# An antibody Fv against ribosomal protein bS16

The target is bS16, a protein of the small subunit of the bacterial ribosome. The site combines a stretch of β-strands with neighbouring helices, mixing charged side chains with hydrophobic patches.

Target sequence: MVKIRLRRIGSKGRPFYRVVVAEATSGRNGKFVETIGIYDPVSQPKKLEIKEDRALHWLRQGAEPTETTAYLLNKTGILGTFLEERPTHKKKYGFLDKRTPATAAATTEAPAEAEAEG

Starting Fv: VH: EVQLVESGGGVVQPGGSLRLSCAASGFTISKSRMHWVRQAPGKGLEWVSVISWFFGLKYYADSVKGRFSISRDDSKNSLYLQMNSLRTEDTALYYCAKSGLGGFLEGPLNPFAMDVWGQGTTVTVSS VL: QSVLTQPPSASGTPGQRVTISCSGSSSIFGLLGVNWYQQLPGTAPKLLIYSNNKRHSGVPDRFSGSKSGTSASLAISGLQSEDEADYYCAAKELYMKQVFGGGTKLTVL

All structures and binding effects here are computed, not measured. Numbering runs sequentially along each chain, and binder residues are marked VH or VL.

At the start, CDR-H2 lies against the strands, where VH Ser52, Trp53, Phe54 and Phe55 hydrogen-bond to target Glu49 through side chain or backbone. In CDR-L3, VL Lys92 forms a salt bridge with target Glu52. Each candidate is built on the baseline, the best design so far, and compared with it.

## CDR-L3 and the helix at target Glu52

With VL leucine 94 changed to phenylalanine and VL tyrosine 95 to asparagine, predicted binding is stronger than for the starting design. The pose shifts, and VL Phe94 takes over the tyrosine's place against target Glu52, Asp53 and Leu56. VL Asn95 keeps the backbone hydrogen bond to target Glu52 and adds one to the Asp53 backbone. The pair seems to preserve aromatic cover while adding a polar anchor, and both replacements carry forward.

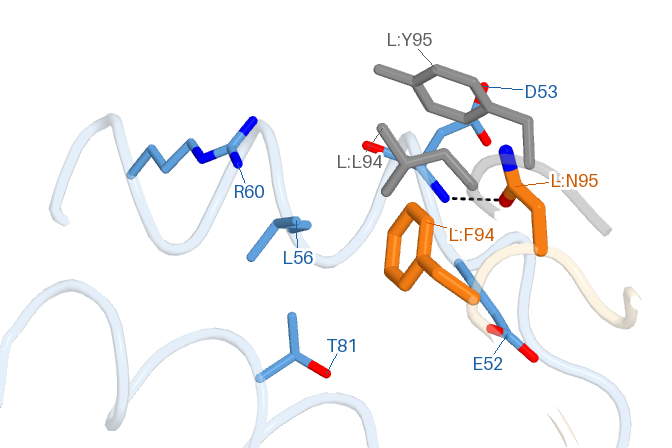
VL leucine 94 to phenylalanine and tyrosine 95 to asparagine, old side chains gray and new orange, with target Glu52, Asp53 and Leu56 in blue. Dashes in these pictures mark polar contacts in a single prediction; the description keeps to bonds found in a majority of the models.

## The VH loops and CDR-L1

Changing VH tryptophan 53 to lysine, leucine 105 to tyrosine and proline 108 to methionine, with VL leucine 31 to tyrosine, appears highly detrimental to predicted binding. No reliable pose emerges. Losing the indole against target Ile38, Lys47 and Glu49 is a plausible cause, though not an isolated one.

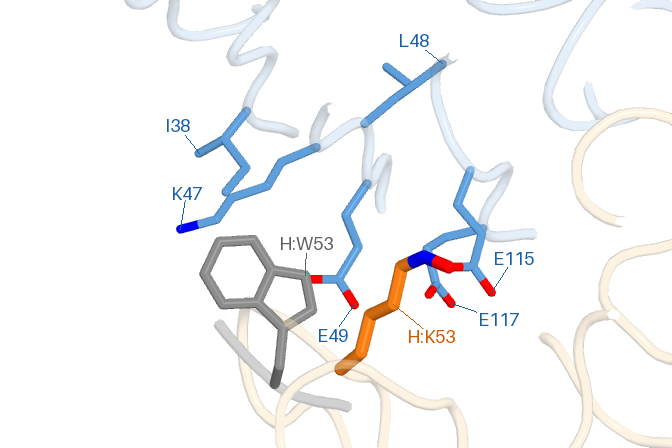
VH tryptophan 53 to lysine, with target Ile38, Lys47 and Glu49.

Think of VH glycine 100 to histidine plus leucine 109 to tryptophan as a predicted downgrade. Neither position had a steady contact before. The tryptophan now reaches target Leu48, Lys75 and Thr76 in a shifted pose, while the histidine finds no partner, so the contacts do not explain the loss.

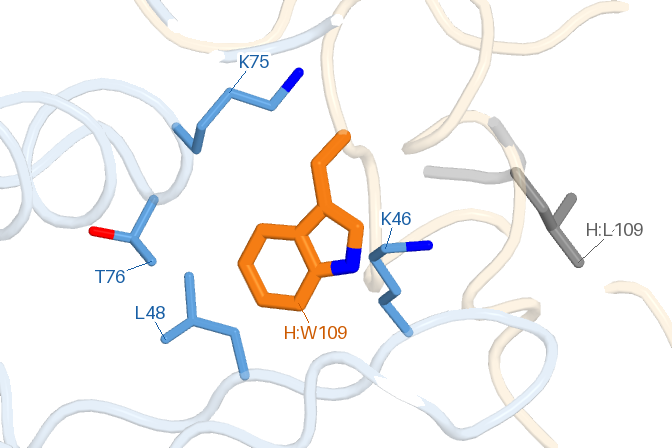
VH leucine 109 to tryptophan near target Leu48, Lys75 and Thr76, with the old binder superposed on the new pose.

Here the binder carries VH phenylalanine 54 to tyrosine, leucine 109 to tryptophan and proline 111 to phenylalanine, plus VL leucine 31 to phenylalanine, and is predicted to outperform the baseline. In a shifted pose, VH Tyr54 reaches target Phe16 as well as Ile38. VH Trp109 rests on target Lys75, which VH Phe111 only grazes. VL Phe31 extends the leucine's contact with target Gly80 to Gly77, Thr81 and Glu84. Broader aromatic packing probably helps, though no single replacement can claim the gain. All four enter the baseline.

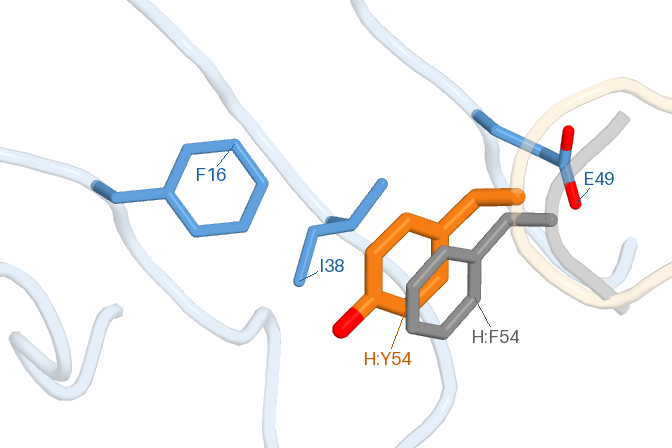
VH phenylalanine 54 to tyrosine, with target Phe16, Ile38 and Glu49.

With VH lysine 31 and tyrosine 54 both changed to serine, modelled binding is much weaker. VH Ser31 merely brushes target Lys47. VH Ser54 keeps its backbone bond to target Glu49 but leaves Phe16 and Ile38, and VH Trp53 loses its own backbone bond as the pose moves. The missing ring is the likelier cause.

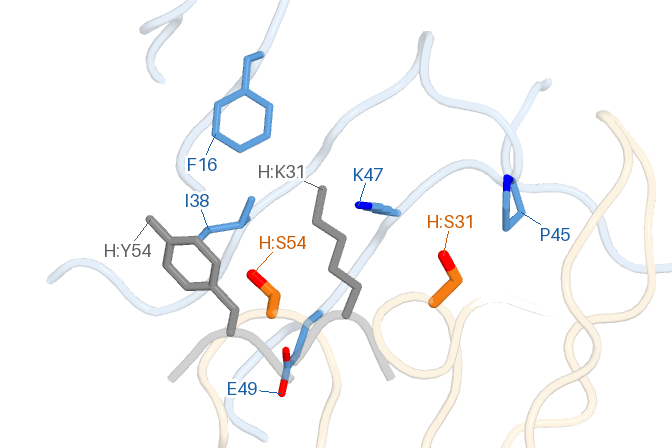
VH tyrosine 54 and lysine 31 to serine, with target Phe16, Ile38 and Lys47.

VH glycine 56 to valine with VL serine 26 to arginine appears inconsequential for predicted binding. The valine, like the glycine, hardly meets target Glu49. The arginine gains a salt bridge to target Glu84, perhaps too exposed to water to count for much. Neither is kept.

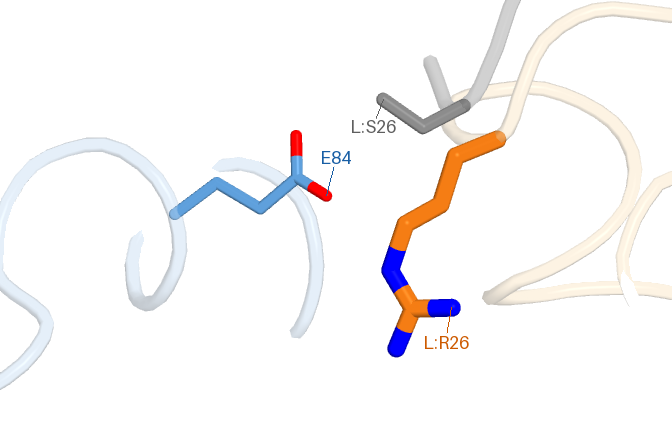
VL serine 26 to arginine, with target Glu84.

## Around target Glu49 and Glu52

Think of VH lysine 31 to aspartate and phenylalanine 55 to glutamine, with VL phenylalanine 31 to leucine and lysine 92 to glutamine, as a large predicted downgrade. The binder cannot be placed with confidence. It gives up both the ring lying over target Gly37 and Ile38 and the charge paired with target Glu52, and either could matter.

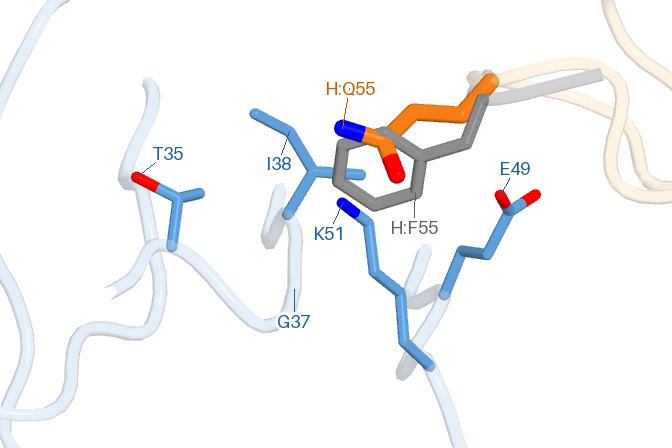
VH phenylalanine 55 to glutamine, superposed on the earlier pose, with target Gly37, Ile38, Glu49 and Lys51.

This candidate carries VH serine 52 to asparagine and VL lysine 92 to arginine, and falls far below the baseline in computed binding. The arginine reproduces the lysine's bonds to target Glu52 and the Thr76 backbone. The asparagine touches target Glu49 but loses the serine's hydrogen bond, and in the shifted pose VL Asn95 releases target Asp53. Suspicion therefore falls more on the asparagine.

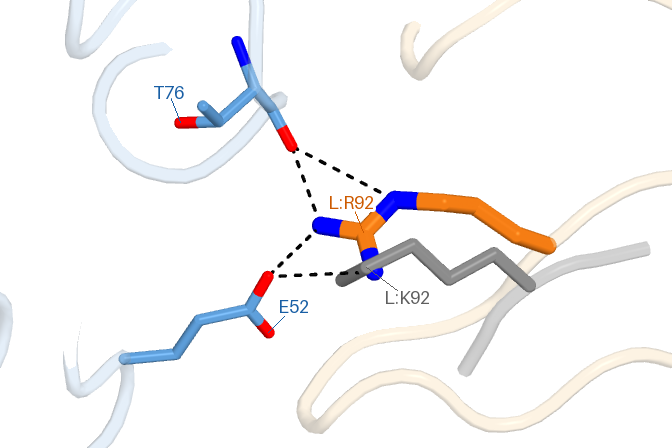
VL lysine 92 to arginine, with target Glu52 and Thr76.

## Target Lys47 and the VL contacts

With VH glycine 56 changed to isoleucine and leucine 101 to tryptophan, and VL glutamate 93 to aspartate and phenylalanine 94 to methionine, predicted binding is much weaker. The tryptophan adds target Pro45 to the Lys47 contact, while the isoleucine and aspartate make little or no contact. VL Met94 gives up the ring's packing on the helix, and VH Tyr54 leaves target Phe16 as the pose shifts. Those losses probably dominate.

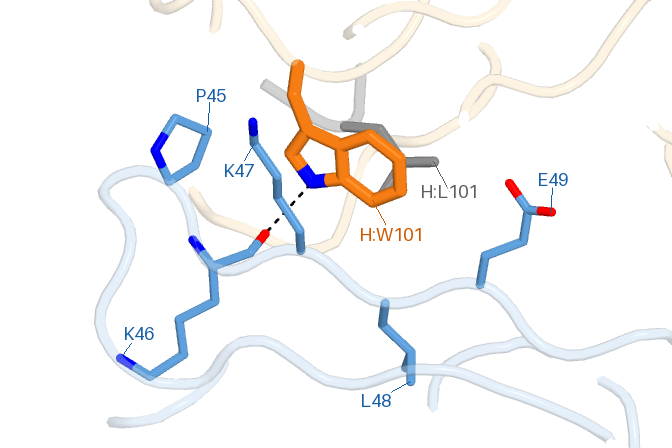
VH leucine 101 to tryptophan, with target Pro45 and Lys47.

VH leucine 101 to glycine with VL phenylalanine 31 to leucine appears neutral for modelled binding. The glycine trades packing on target Lys47 for a backbone hydrogen bond. VL Leu31 lets go of target Thr81 and Glu84, but VL Ile28 picks up the latter as the pose adjusts. These exchanges may cancel, and the baseline stands.

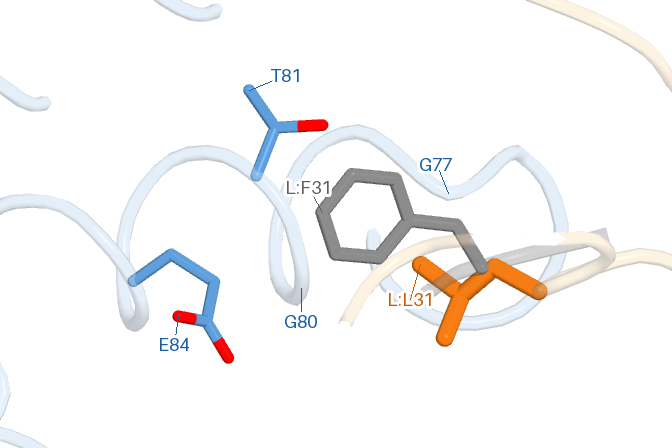
VL phenylalanine 31 to leucine, with target Gly77, Gly80, Thr81 and Glu84.

## CDR-H2 on the strands, VL on the helices

Think of VH serine 52 to threonine plus tyrosine 54 to valine as a steep downgrade in predicted binding. Both positions still hydrogen-bond to target Glu49, but valine does not reach Phe16, and several VL contacts rearrange. Keeping those hydrogen bonds is apparently not enough.

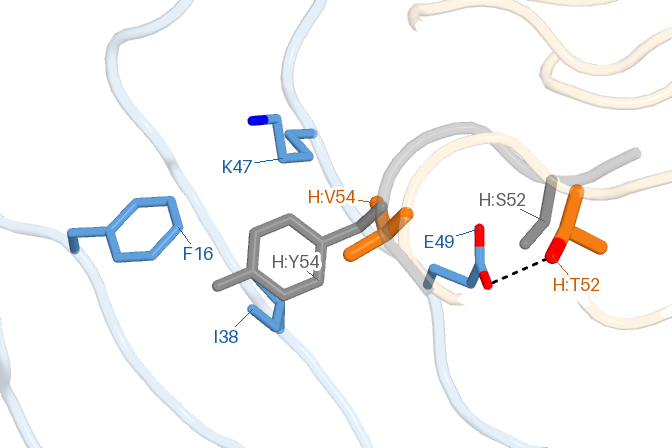
VH tyrosine 54 to valine and serine 52 to threonine, with target Phe16, Ile38 and Glu49.

Here the binder carries VH tyrosine 54 to histidine, with VL serine 26 to tyrosine, serine 27 to asparagine and phenylalanine 94 to tyrosine, and is predicted to underperform the baseline badly. VL Tyr94 keeps the phenylalanine's partners, and both new CDR-L1 residues meet target Glu84. However, the smaller, more polar VH His54 loses target Phe16, and VH Lys31 approaches the like charge of target Lys47. Either may contribute.

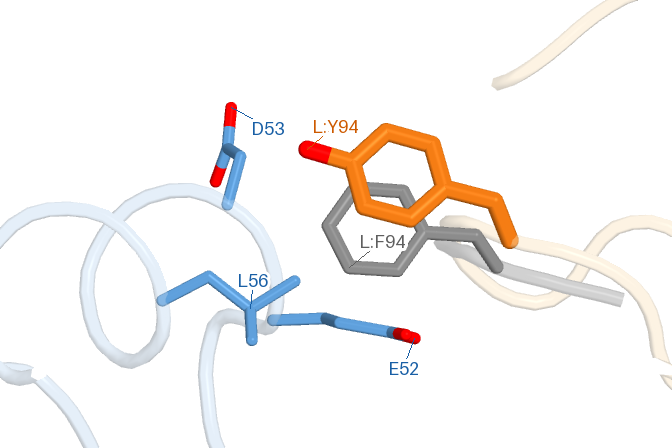
VL phenylalanine 94 to tyrosine, with target Glu52, Asp53 and Leu56.

With VH serine 52 changed to asparagine, and VL serine 26 to alanine, serine 27 to glycine and leucine 32 to isoleucine, computed binding is far weaker. VL Ile32 gains target Gly77, but VL Phe31 loses it along with Thr81, and the faint contacts with target Glu84 vanish. The asparagine again fails to hydrogen-bond to target Glu49, strengthening the case for a small hydroxyl there.

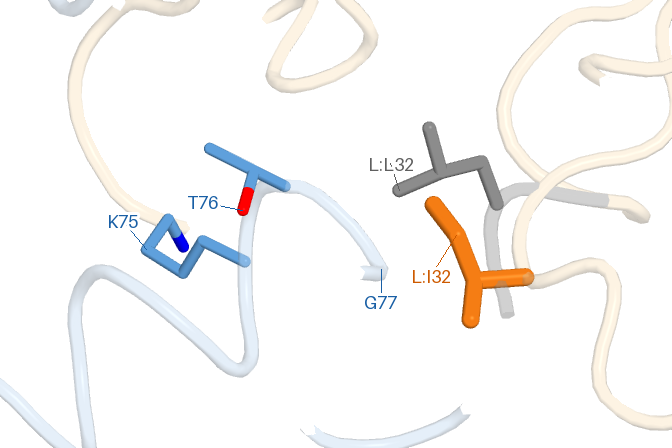
VL leucine 32 to isoleucine, with target Thr76 and Gly77.

Changing VH tryptophan 53 to asparagine, phenylalanine 55 to glutamine and leucine 105 to valine, with VL serine 27 to asparagine, appears severely detrimental to predicted binding. There is no trustworthy pose to inspect. The latter two positions had little or no contact, so the likely cost is exchanging the rings over target Ile38 for polar amides.

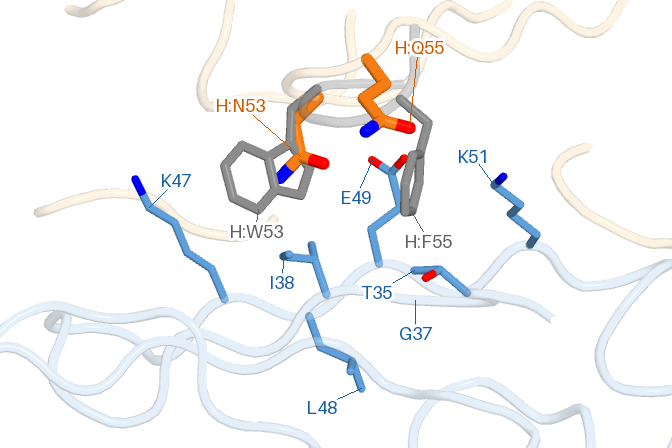
VH tryptophan 53 to asparagine and phenylalanine 55 to glutamine, superposed on the earlier pose, with target Ile38, Lys47, Glu49 and Lys51.

Think of VH phenylalanine 55 to tryptophan and leucine 105 to phenylalanine, with VL leucine 32 to tryptophan and phenylalanine 94 to histidine, as a major predicted downgrade. VH Trp55 adds target Ile36, VL Trp32 bonds to the target Thr76 backbone, and VH Phe105 stays unengaged. VL His94 hydrogen-bonds to target Asp53 but abandons the packing that extended to Leu56. That loss, or the shift in pose, may outweigh the additions.

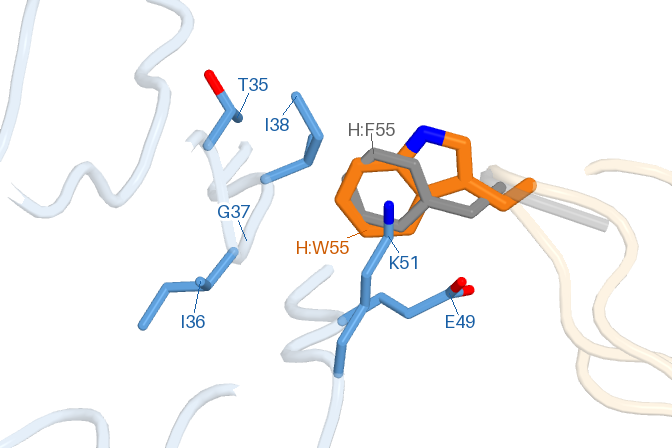
VH phenylalanine 55 to tryptophan, with target Ile36, Gly37, Ile38 and Lys51.

This candidate carries VH leucine 57 to histidine and VL methionine 96 to tyrosine, and trails the baseline by a wide margin in modelled binding. The histidine still lies against target Lys51. The tyrosine keeps target Glu49 and adds Glu52 and a hydrogen bond to the Ile50 backbone. The contacts leave this result unexplained.

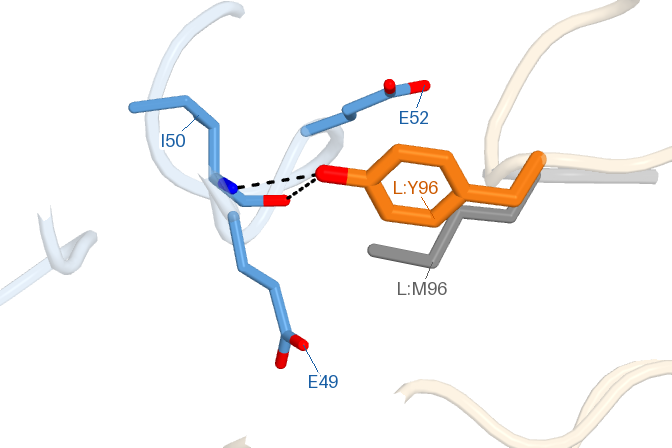
VL methionine 96 to tyrosine, with target Glu49, Ile50 and Glu52.

With VH phenylalanine 55 changed to glutamate and leucine 105 to phenylalanine, predicted binding is much weaker. VH Phe105 only skims target Pro101. Salt bridges form from VH Glu55 to target Lys51 and from VH Arg33 to target Glu49, but the ring's broad packing is gone, VH Ser52 loses its hydrogen bond, and VH Tyr54 leaves target Phe16. Charge pairing seems a poor substitute here.

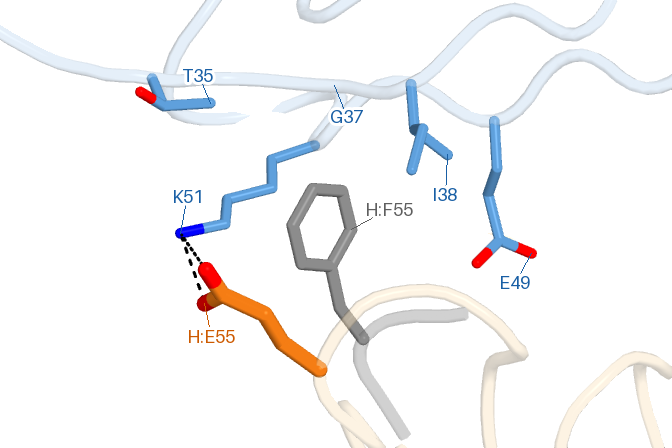
VH phenylalanine 55 to glutamate, with target Gly37, Ile38, Glu49 and Lys51.

## The whole interface

The best design is the fourth candidate, with a confidently modelled interface and far better predicted binding than the start. Its replacements are VH Tyr54, Trp109 and Phe111, and VL Phe31, Phe94 and Asn95.

Final Fv: VH: EVQLVESGGGVVQPGGSLRLSCAASGFTISKSRMHWVRQAPGKGLEWVSVISWYFGLKYYADSVKGRFSISRDDSKNSLYLQMNSLRTEDTALYYCAKSGLGGFLEGPWNFFAMDVWGQGTTVTVSS VL: QSVLTQPPSASGTPGQRVTISCSGSSSIFGFLGVNWYQQLPGTAPKLLIYSNNKRHSGVPDRFSGSKSGTSASLAISGLQSEDEADYYCAAKEFNMKQVFGGGTKLTVL

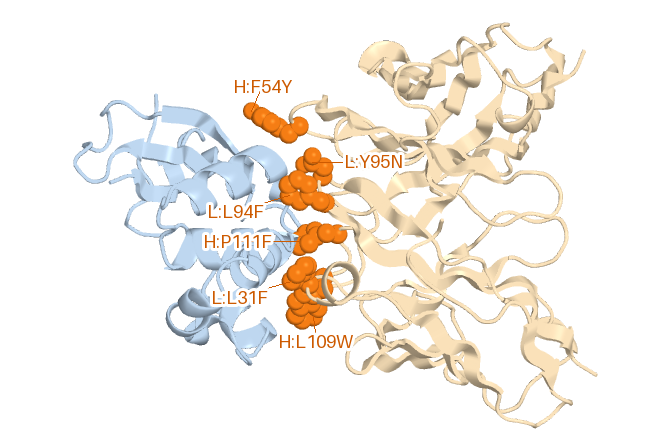
The final complex, with the target pale blue, the binder pale orange and the replaced side chains as orange spheres.

On the strands, the predictions favor a CDR-H2 that hydrogen-bonds to target Glu49 while covering Phe16, Gly37 and Ile38 with rings: serine at VH 52, followed by tryptophan, tyrosine and phenylalanine. On the helices, they favor a positive charge at VL 92 for target Glu52, phenylalanine at VL 94 against target Leu56, and asparagine at VL 95 for the target Asp53 backbone. VH Trp109 and VL Phe31 extend the packing, though their individual worth is less certain.

The predictions argue against asparagine at VH 52, and against smaller or more polar substitutes for the rings at VH 53 to 55 and VL 94, although these were always tested alongside other replacements. Extra salt bridges or added bulk do not reliably improve predicted binding, least of all when the existing aromatic packing is given up.